Side-chain changes in a minibinder against an archaeal AbiEii/AbiGii toxin

The starting design is a 76-residue helical minibinder that lays its first and fourth helices against the target, an archaeal nucleotidyl transferase of the AbiEii/AbiGii toxin family. Every structure and binding outcome here comes from prediction, not measurement.

Target sequence: MLTSQELKSYAHLRRIKLIDQAWKDYLQDLTLHLLYKKYPQILFRGGTCIWKVMKGDRFSEDLDLCLDTIPNTLDTHLVKELKLFGFTCTILKKKQTANMLFLHFGITSPAHPREITISIEILMSKSCDQTIKTLMLYSPYPDIPPIEVRVPSREDIIVDKISAIIQRNKARDVHDLYLLLKQGGTIDSTLVSRKILGFTPEKLKEKIIEKKILWKSLEPLIVTKLPSLEEEMKYILSFFT

Starting binder sequence: HMSPEEREWAEEYKRYLIRIMIFVIAEVPKDYEFKAKKAIEYLKNGEIEKAIDIIEEIAEDQGDEFEELIDELRRL

A model of the two together, with the target as the first chain:
């Protein structure tokens, strides 16, 4: 079992400086490993997928997953596997609907003085209309083997972020979109038109500008230097000209 | 039993969680603007429990993100 000092050292490879964040990041990787070992069809998506797989620059706390069918034993299986790794694990909160399972776990290790929490949201999806990539996630933690993950294509994630910018007031969605494009992503205009009713680049510009008041508050979440909203907006909109 | 180093790590994490709480509060709907400003003021002054009282009023209509942050702060 890793000590907190060892863990902090390995987490530095992901530019994580806070020990509690390092524990969360480690336990997220371990949780993904344990889940994929039993449910290899899991689709891993969302902000934590960007952080761990797409070389994102903001730490993300929630595991967002999709499965065609959500097994009723998934939570008890995960608790059992974590115990075999030497952790004490308690389900702090569980919400279940016809199409969703939310789990909030409390995890205790002898190597850390505080309970660490992990949140997992699993959406039931019978078919995914996204292009799925199978990739290897290499954990910086030496006791976690490489994980074969299933993730949406970069272009599908980009369209999802454009949709999110239009539908909700989260400055982080603009930065995620900027980062994915900067890394060589493209905007599939056909996919945008299909998934976003009435989309125009002018509507996107309007919605990005609405995030201005929130932009300064985003800075603490980013492990790199955050460009101005104007710089990010100019770059994003250049893909439509 | 926490070492001096472990206590310092806990304080670093507490400061980070306060900054994240301020960020999440800044994203609340306009209807909560006055409460959000007051909660941020309390957080900046170190009056954590007063801030939490206001944030719990906001959280009734918001997602689980506030509840999780409050629980984390209370563990420290």
């Amino acid at each position: 079992m890793l000590t907190s000092q060892e863990l902090k050292s390995y987490a530095h490879l992901r530019r994580i400086k806070l020990i509690d964040q390092a524990w969360k990041d480690y336990l997220q990787d371990l949780t993904l490993h344990l889940l994929y070992k039993k449910y290899p069809q899991i689709l891993f998506r969302g902000g934590t997928c960007i952080w761990k797989v797409m070389k994102g620059d903001r730490f993300s706390e929630d595991l967002d997953l999709c499965l065609d069918t959500i097994p009723n034993t998934l939570d008890t299986h995960l608790v059992k596997e974590l115990k075999l790794f030497g952790f004490t694990c308690t389900i702090l909160k569980k919400k279940q609907t016809a199409n969703m399972l939310f789990l909030h776990f409390g995890i205790t290790s002898p190597a850390h003085p505080r309970e660490i929490t992990i949140s997992i949201e699993i959406l039931m999806s019978k078919s995914c209309d996204q292009t799925i990539k199978t990739l290897m996630l290499y954990s910086p933690y030496p006791d976690i083997p490489p994980i074969e993950v299933r993730v949406p294509s970069r272009e599908d994630i980009i369209v999802d972020k454009i949709s999110a910018i239009i539908q909700r007031n989260k400055a982080r969605d603009v930065h995620d979109l900027y980062l994915l494009l900067k890394q060589g992503g493209t905007i599939d205009s056909t996919l945008v038109s299909r998934k976003i009713l009435g989309f125009t680049p002018e509507k996107l510009k309007e919605k990005i500008i609405e995030k201005k008041i929130l932009w300064k508050s985003l800075e603490p979440l980013i492990v790199t230097k955050l460009p101005s909203l104007e710089e990010e907006m100019k770059y994003i909109l250049s893909f439509f000209t | 039993h926490m070492s001096p180093e472990e206590r310092e790590w806990a304080e670093e994490y507490k400061r980070y969680l306060i900054r994240i709480m301020i960020f999440v509060i800044a994203e609340v709907p306009k209807d909560y603007e006055f409460k959000a400003k007051k909660a941020i003021e309390y957080l900046k002054n170190g009056e954590i429990e007063k801030a939490i009282d206001i944030i719990e009023e906001i959280a009734e209509d918001q997602g689980d993100e506030f509840e999780e942050l409050i629980d984390e702060l209370r563990r420290l």

Helix 1 does most of the packing. Its W9, Y13 and Y16 lie around target residues L18 to Q21, while F23 rests against target S217, L218 and L221, and E27 pairs with target K170 and R172. Helix 4 presents a largely acidic face, with D64, E65, E67 and E72 forming salt bridges to basic target side chains. This design is the initial running best, and each candidate is made from and compared with the running best of the moment.

The first candidate, A10→L, is a poorer predicted binder. The alanine, on helix 1, only grazes target R114. Leucine may be too bulky here, but the variant has no reliable pose in which to check that.

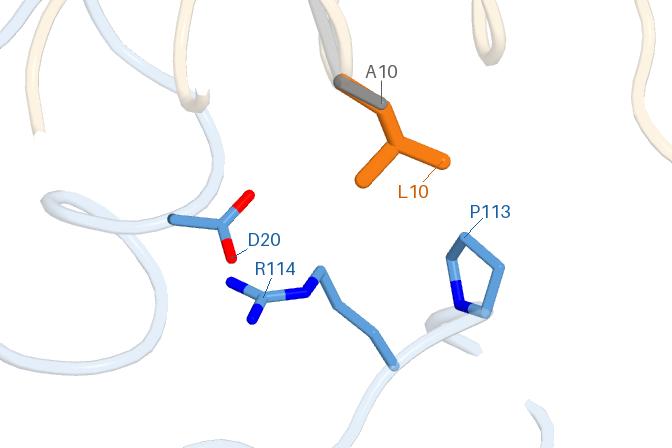
A10→L near target D20, P113 and R114, with the old side chain gray, the new one orange and target residues blue. Each close-up shows one of several predicted models, with close polar atoms joined by dashes; only those that persist from model to model count as bonds in the text.

On helix 4, E72→K brings a large predicted loss. The glutamate forms a salt bridge with target K24 and a hydrogen bond to target T117, although it also lies near the target's acidic E61. The lysine variant cannot be placed with confidence; plausibly, pairing with K24 matters more than relieving the repulsion from E61.

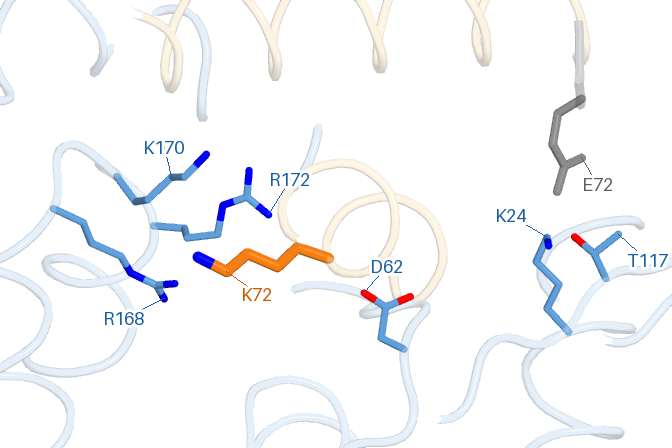
E72→K laid onto the earlier design's pose, with target residues including K24, D62 and T117.

Predicted binding is sharply reduced by Y13→N. The tyrosine, on helix 1, lies against target L18 and D20, and a short amide probably cannot cover the same surface. How this variant sits is uncertain.

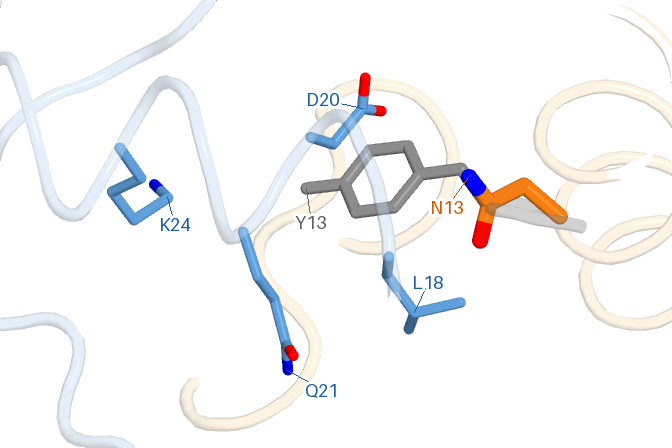
Y13→N beside target L18, D20, Q21 and K24.

With D64→E, on helix 4, predicted binding is essentially unchanged. Aspartate pairs with K93 and K95 on a target strand, whereas the longer glutamate merely brushes target K93 and F102. Those salt bridges seem to contribute little, as is common for ion pairs that compete with water.

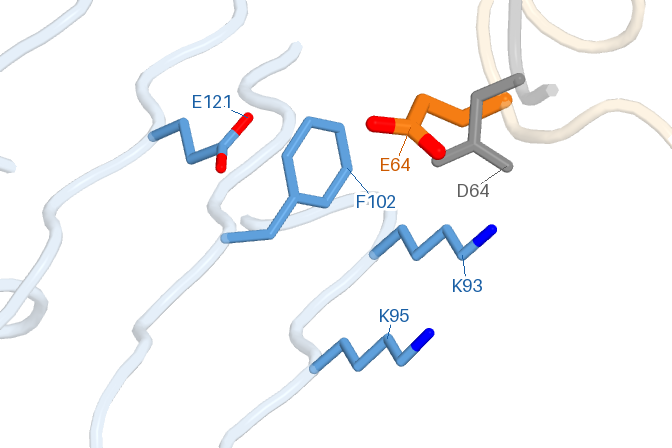
D64→E with target K93, K95, F102 and E121.

D71→Y ranks far better and is carried forward in a new running best. The aspartate, on helix 4, has no lasting contact with the target. Tyrosine reaches across to lie on target L92, E115 and T117 and hydrogen bonds to E115. Elsewhere, binder F23 gains contact with target R172, and binder E72 loses its hydrogen bond to T117. The likely source of the gain is the new packing, since a ring with a polar tip suits this mixed nonpolar and polar patch.

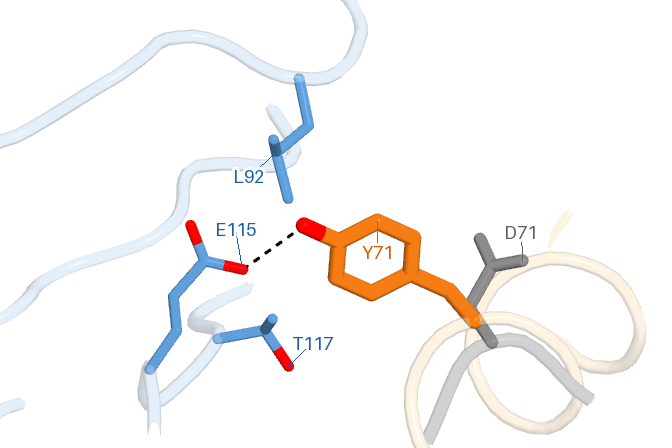
D71→Y with target L92, E115 and T117.

Back on helix 1, Y13→E is predicted to destabilize the complex severely. In the running best the ring rests on target D20, so the mutation both removes an aromatic surface and could set one acid beside another. No trustworthy pose emerges to confirm that arrangement.

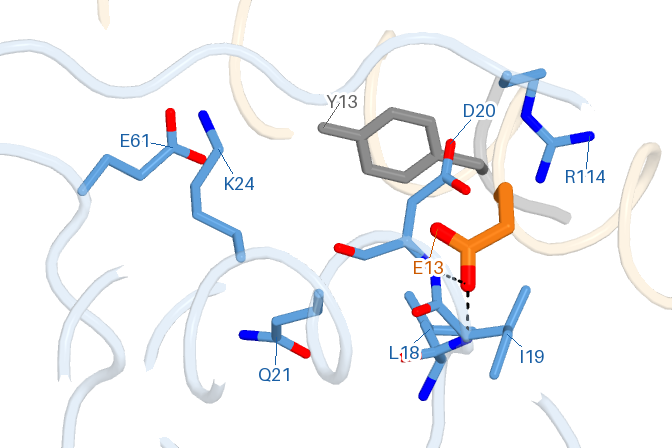
Y13→E among target residues including L18, D20, Q21 and K24.

The charge reversal E68→K gives a predicted gain and joins Y71 in the running best. The glutamate, on helix 4, sits close to the like charge of target D62. Lysine forms a salt bridge with D62 while preserving the packing against target H104 and the hydrogen bond to target S119. Turning repulsion into attraction probably explains the result, which comes despite binder F23 losing touch with target R172.

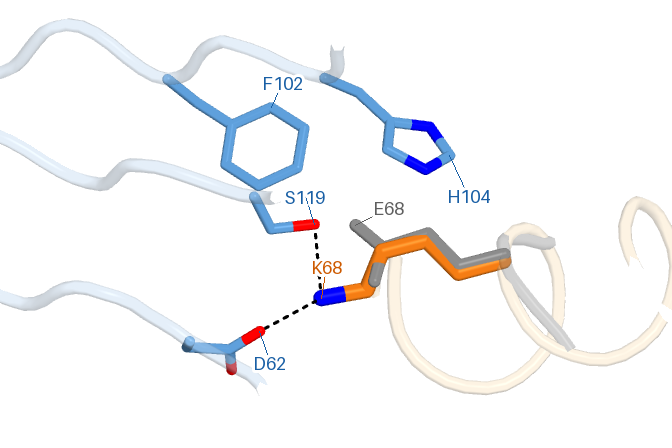
E68→K with target D62, F102, H104 and S119.

Near the start of helix 1, E6→I ranks worse and is dropped. Both side chains lean on P113 in a target loop. Binder M2 loses its own contact with that proline, while binder Y16 gains packing against target Q21 and binder E72 recovers its hydrogen bond to target T117. These mixed changes do not clearly explain the loss.

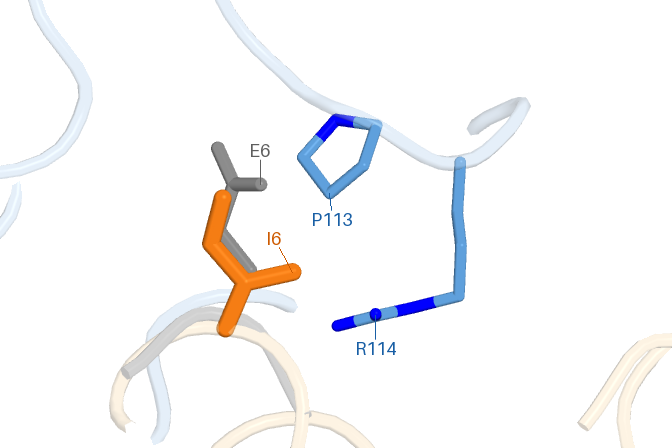
E6→I beside target P113 and R114.

Y16→H ranks about level, so the running best keeps its tyrosine. Either ring at this helix 1 position lies against target L18 and hydrogen bonds to target Q21, which suggests that histidine can do the same job.

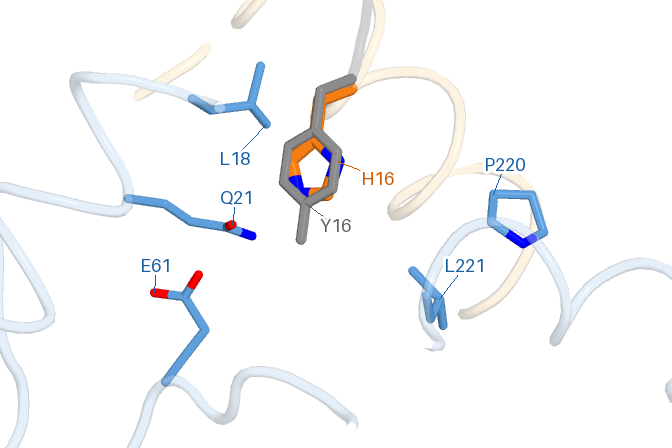
Y16→H with target L18, Q21, E61, P220 and L221.

Further along helix 1, F23→H makes a better predicted binder. Phenylalanine offers only packing to the target's helical S217, L218 and L221. Histidine keeps those contacts, adds target L214, and hydrogen bonds to S217 and the backbone of L218. Around it, binder R19 settles against target P220 and binder I20 leaves L221; on helix 4, E72 regains its bond to target T117. A ring that both packs and hydrogen bonds appears to suit this site, and H23 is carried forward with K68 and Y71.

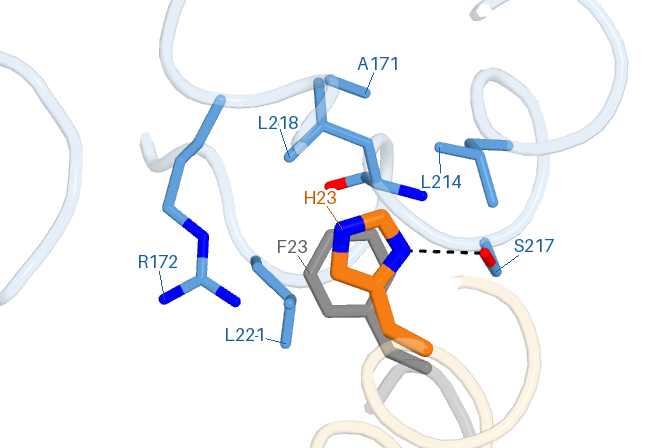
F23→H with target residues including L214, S217, L218 and L221.

W9→D leaves predicted binding about where it was and is not kept. The tryptophan, on helix 1, touches target S4 and I19, while aspartate retains only I19. Binder E6 and A10 pick up contacts with target R114 as binder L76 loses its own, and the bond from binder E72 to target T117 disappears. Either the large ring contributes little or the rearrangement compensates for it.

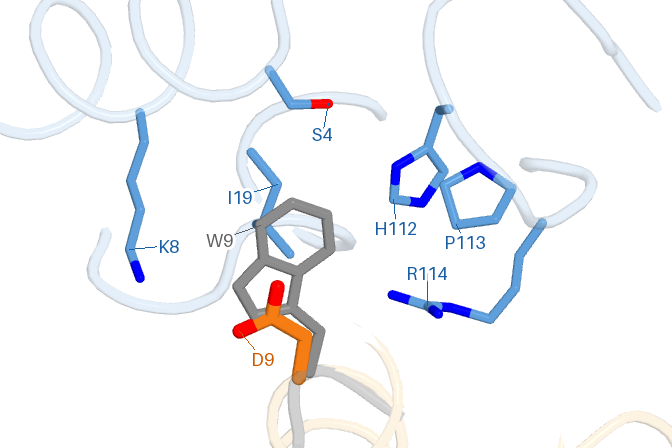
W9→D near target S4, K8, I19 and H112 to R114.

Tried again on the updated running best, Y13→E ranks far worse. This time the glutamate is modelled against target D20, with the negative charges close together. Repulsion probably contributes, but neutral asparagine also fares badly here, so loss of the tyrosine ring is the explanation that covers both substitutions.

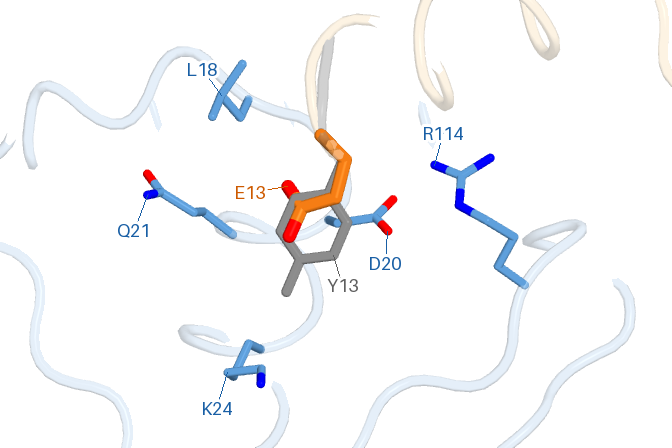
Y13→E with target L18, D20, Q21, K24 and R114.

A large predicted loss follows from Y71→K. The tyrosine's packing against target L92, E115 and T117 goes, along with its hydrogen bond, and lysine finds no stable partner even with the acidic E115 nearby. There are also small shifts around binder I20 and H23. Since neither aspartate nor lysine engages this patch, it seems to reward the ring more than a charge of either sign.

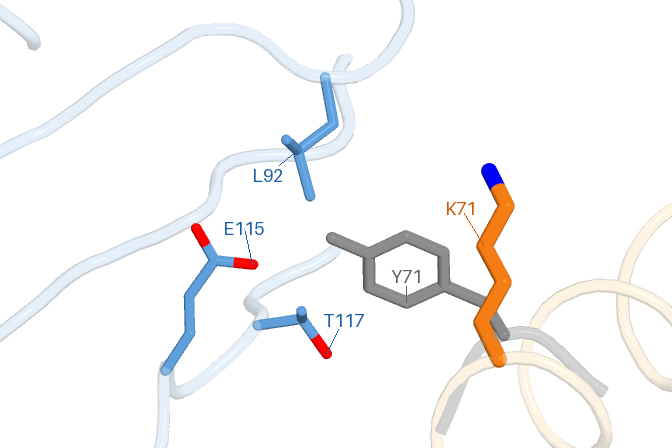
Y71→K beside target L92, E115 and T117.

Shortening an acid with E72→D makes no appreciable difference to the ranking, and the glutamate stays. Aspartate keeps the salt bridge to target K24, the hydrogen bond to target T117 and the proximity to target E61. Taken with the lysine result at this position, that suggests charge matters more than length.

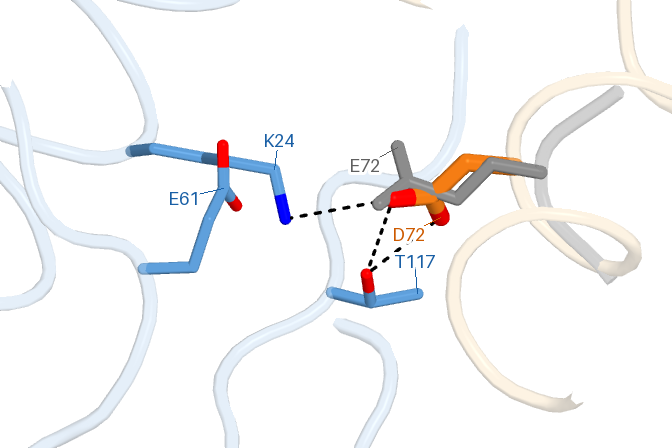
E72→D with target K24, E61 and T117.

V24→D, on helix 1, is predicted neither to stabilize nor to destabilize the complex. Valine scarcely reaches target R172, whereas aspartate forms a salt bridge with it, and binder I20, A26 and E27 gain contacts nearby. However, binder H23 loses its packing against target L214 and L221 and its hydrogen bond to the target L218 backbone. The gains and losses may cancel, and the running best keeps valine.

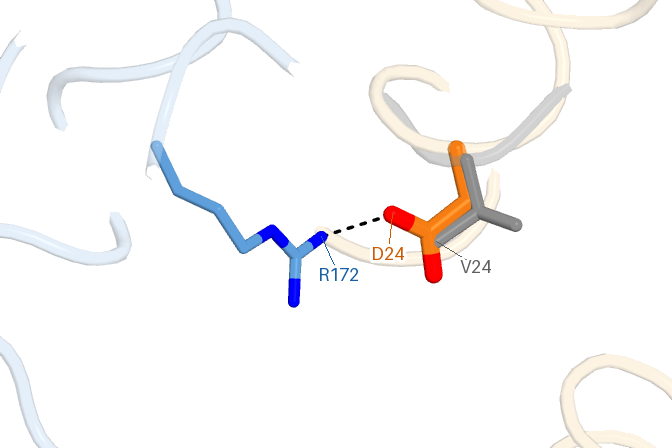
V24→D beside target R172.

The candidate carrying A10→Q ranks alongside the running best without replacing it. Where alanine hardly meets target R114, glutamine lies against it and forms a hydrogen bond, but binder L76 loses contact with the same arginine, perhaps an even trade. Because glutamine fits, size alone is unlikely to explain the earlier loss with leucine; its branched shape or lack of polarity may matter.

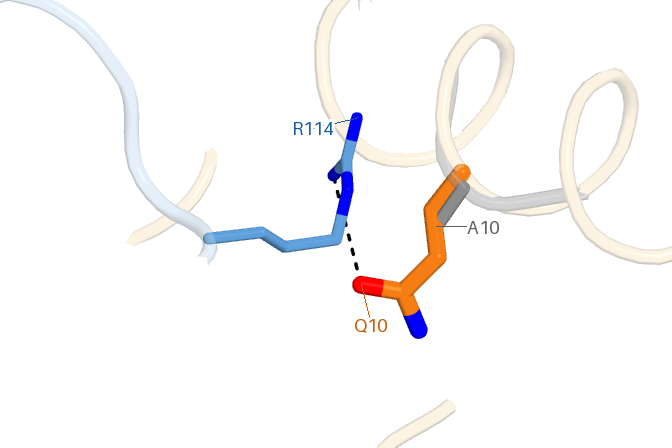
A10→Q beside target R114.

Predicted binding holds steady with E67→H, which is not carried forward. The glutamate, on helix 4, pairs with target K93, and histidine makes no persistent contact in its place. As at binder position 64, a salt bridge to this target strand appears dispensable.

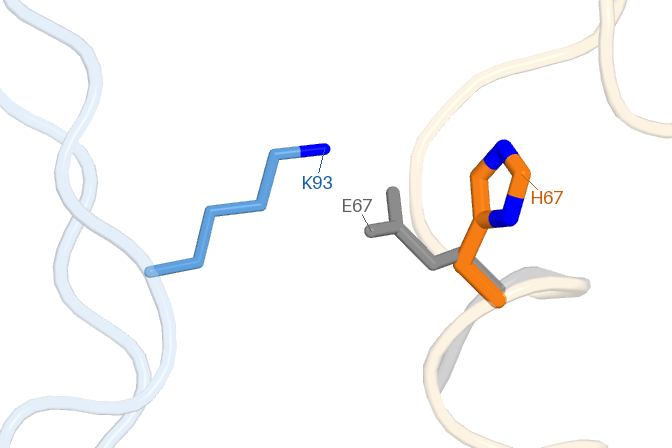
E67→H near target K93.

W9→I yields neither a predicted gain nor a predicted loss, so tryptophan remains. Isoleucine keeps the contact with target I19 and gives up target S4. Binder E12 gains packing against target L18, while binder M2, D64 and E72 lose their links to target P113, K95 and T117, respectively. With both an acid and an aliphatic residue tolerated, this position looks permissive.

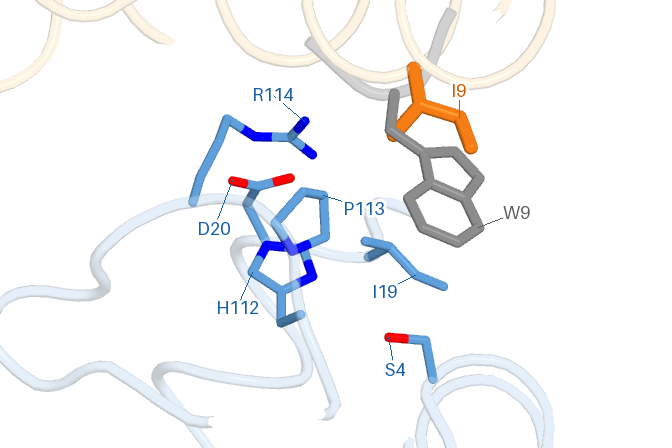
W9→I near target S4, I19, D20 and H112 to R114.

The best design overall combines F23→H, E68→K and D71→Y. It ranks far better than the start, and its interface is predicted with confidence.

Final binder sequence: HMSPEEREWAEEYKRYLIRIMIHVIAEVPKDYEFKAKKAIEYLKNGEIEKAIDIIEEIAEDQGDEFEKLIYELRRL

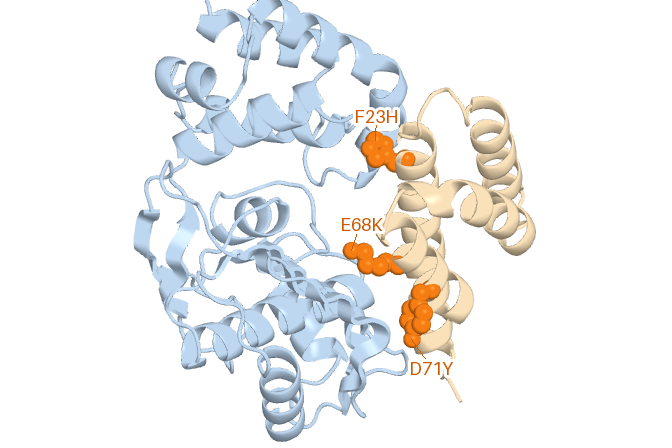
The whole final complex, with the target pale blue, the binder pale orange and the changed side chains H23, K68 and Y71 as orange spheres.

The predictions favor a binder with a tyrosine anchoring each contact helix: Y13 against target D20, and Y71 across target L92, E115 and T117. At binder position 23 they prefer histidine to phenylalanine, apparently because it adds hydrogen bonds while still packing among the target's leucines. On helix 4 they favor charges matched to their local partners, with lysine at 68 facing target D62 and either acid at 72 facing target K24.

There is more freedom at binder positions 9, 16, 24, 64 and 67, where the substitutions tried leave predicted binding about the same, even when a salt bridge is made or broken. Position 10 accepts alanine or glutamine. The predictions argue against leucine there and isoleucine at position 6, and most strongly against placing a positive charge at 72 or trading either anchoring tyrosine for a small polar or charged side chain.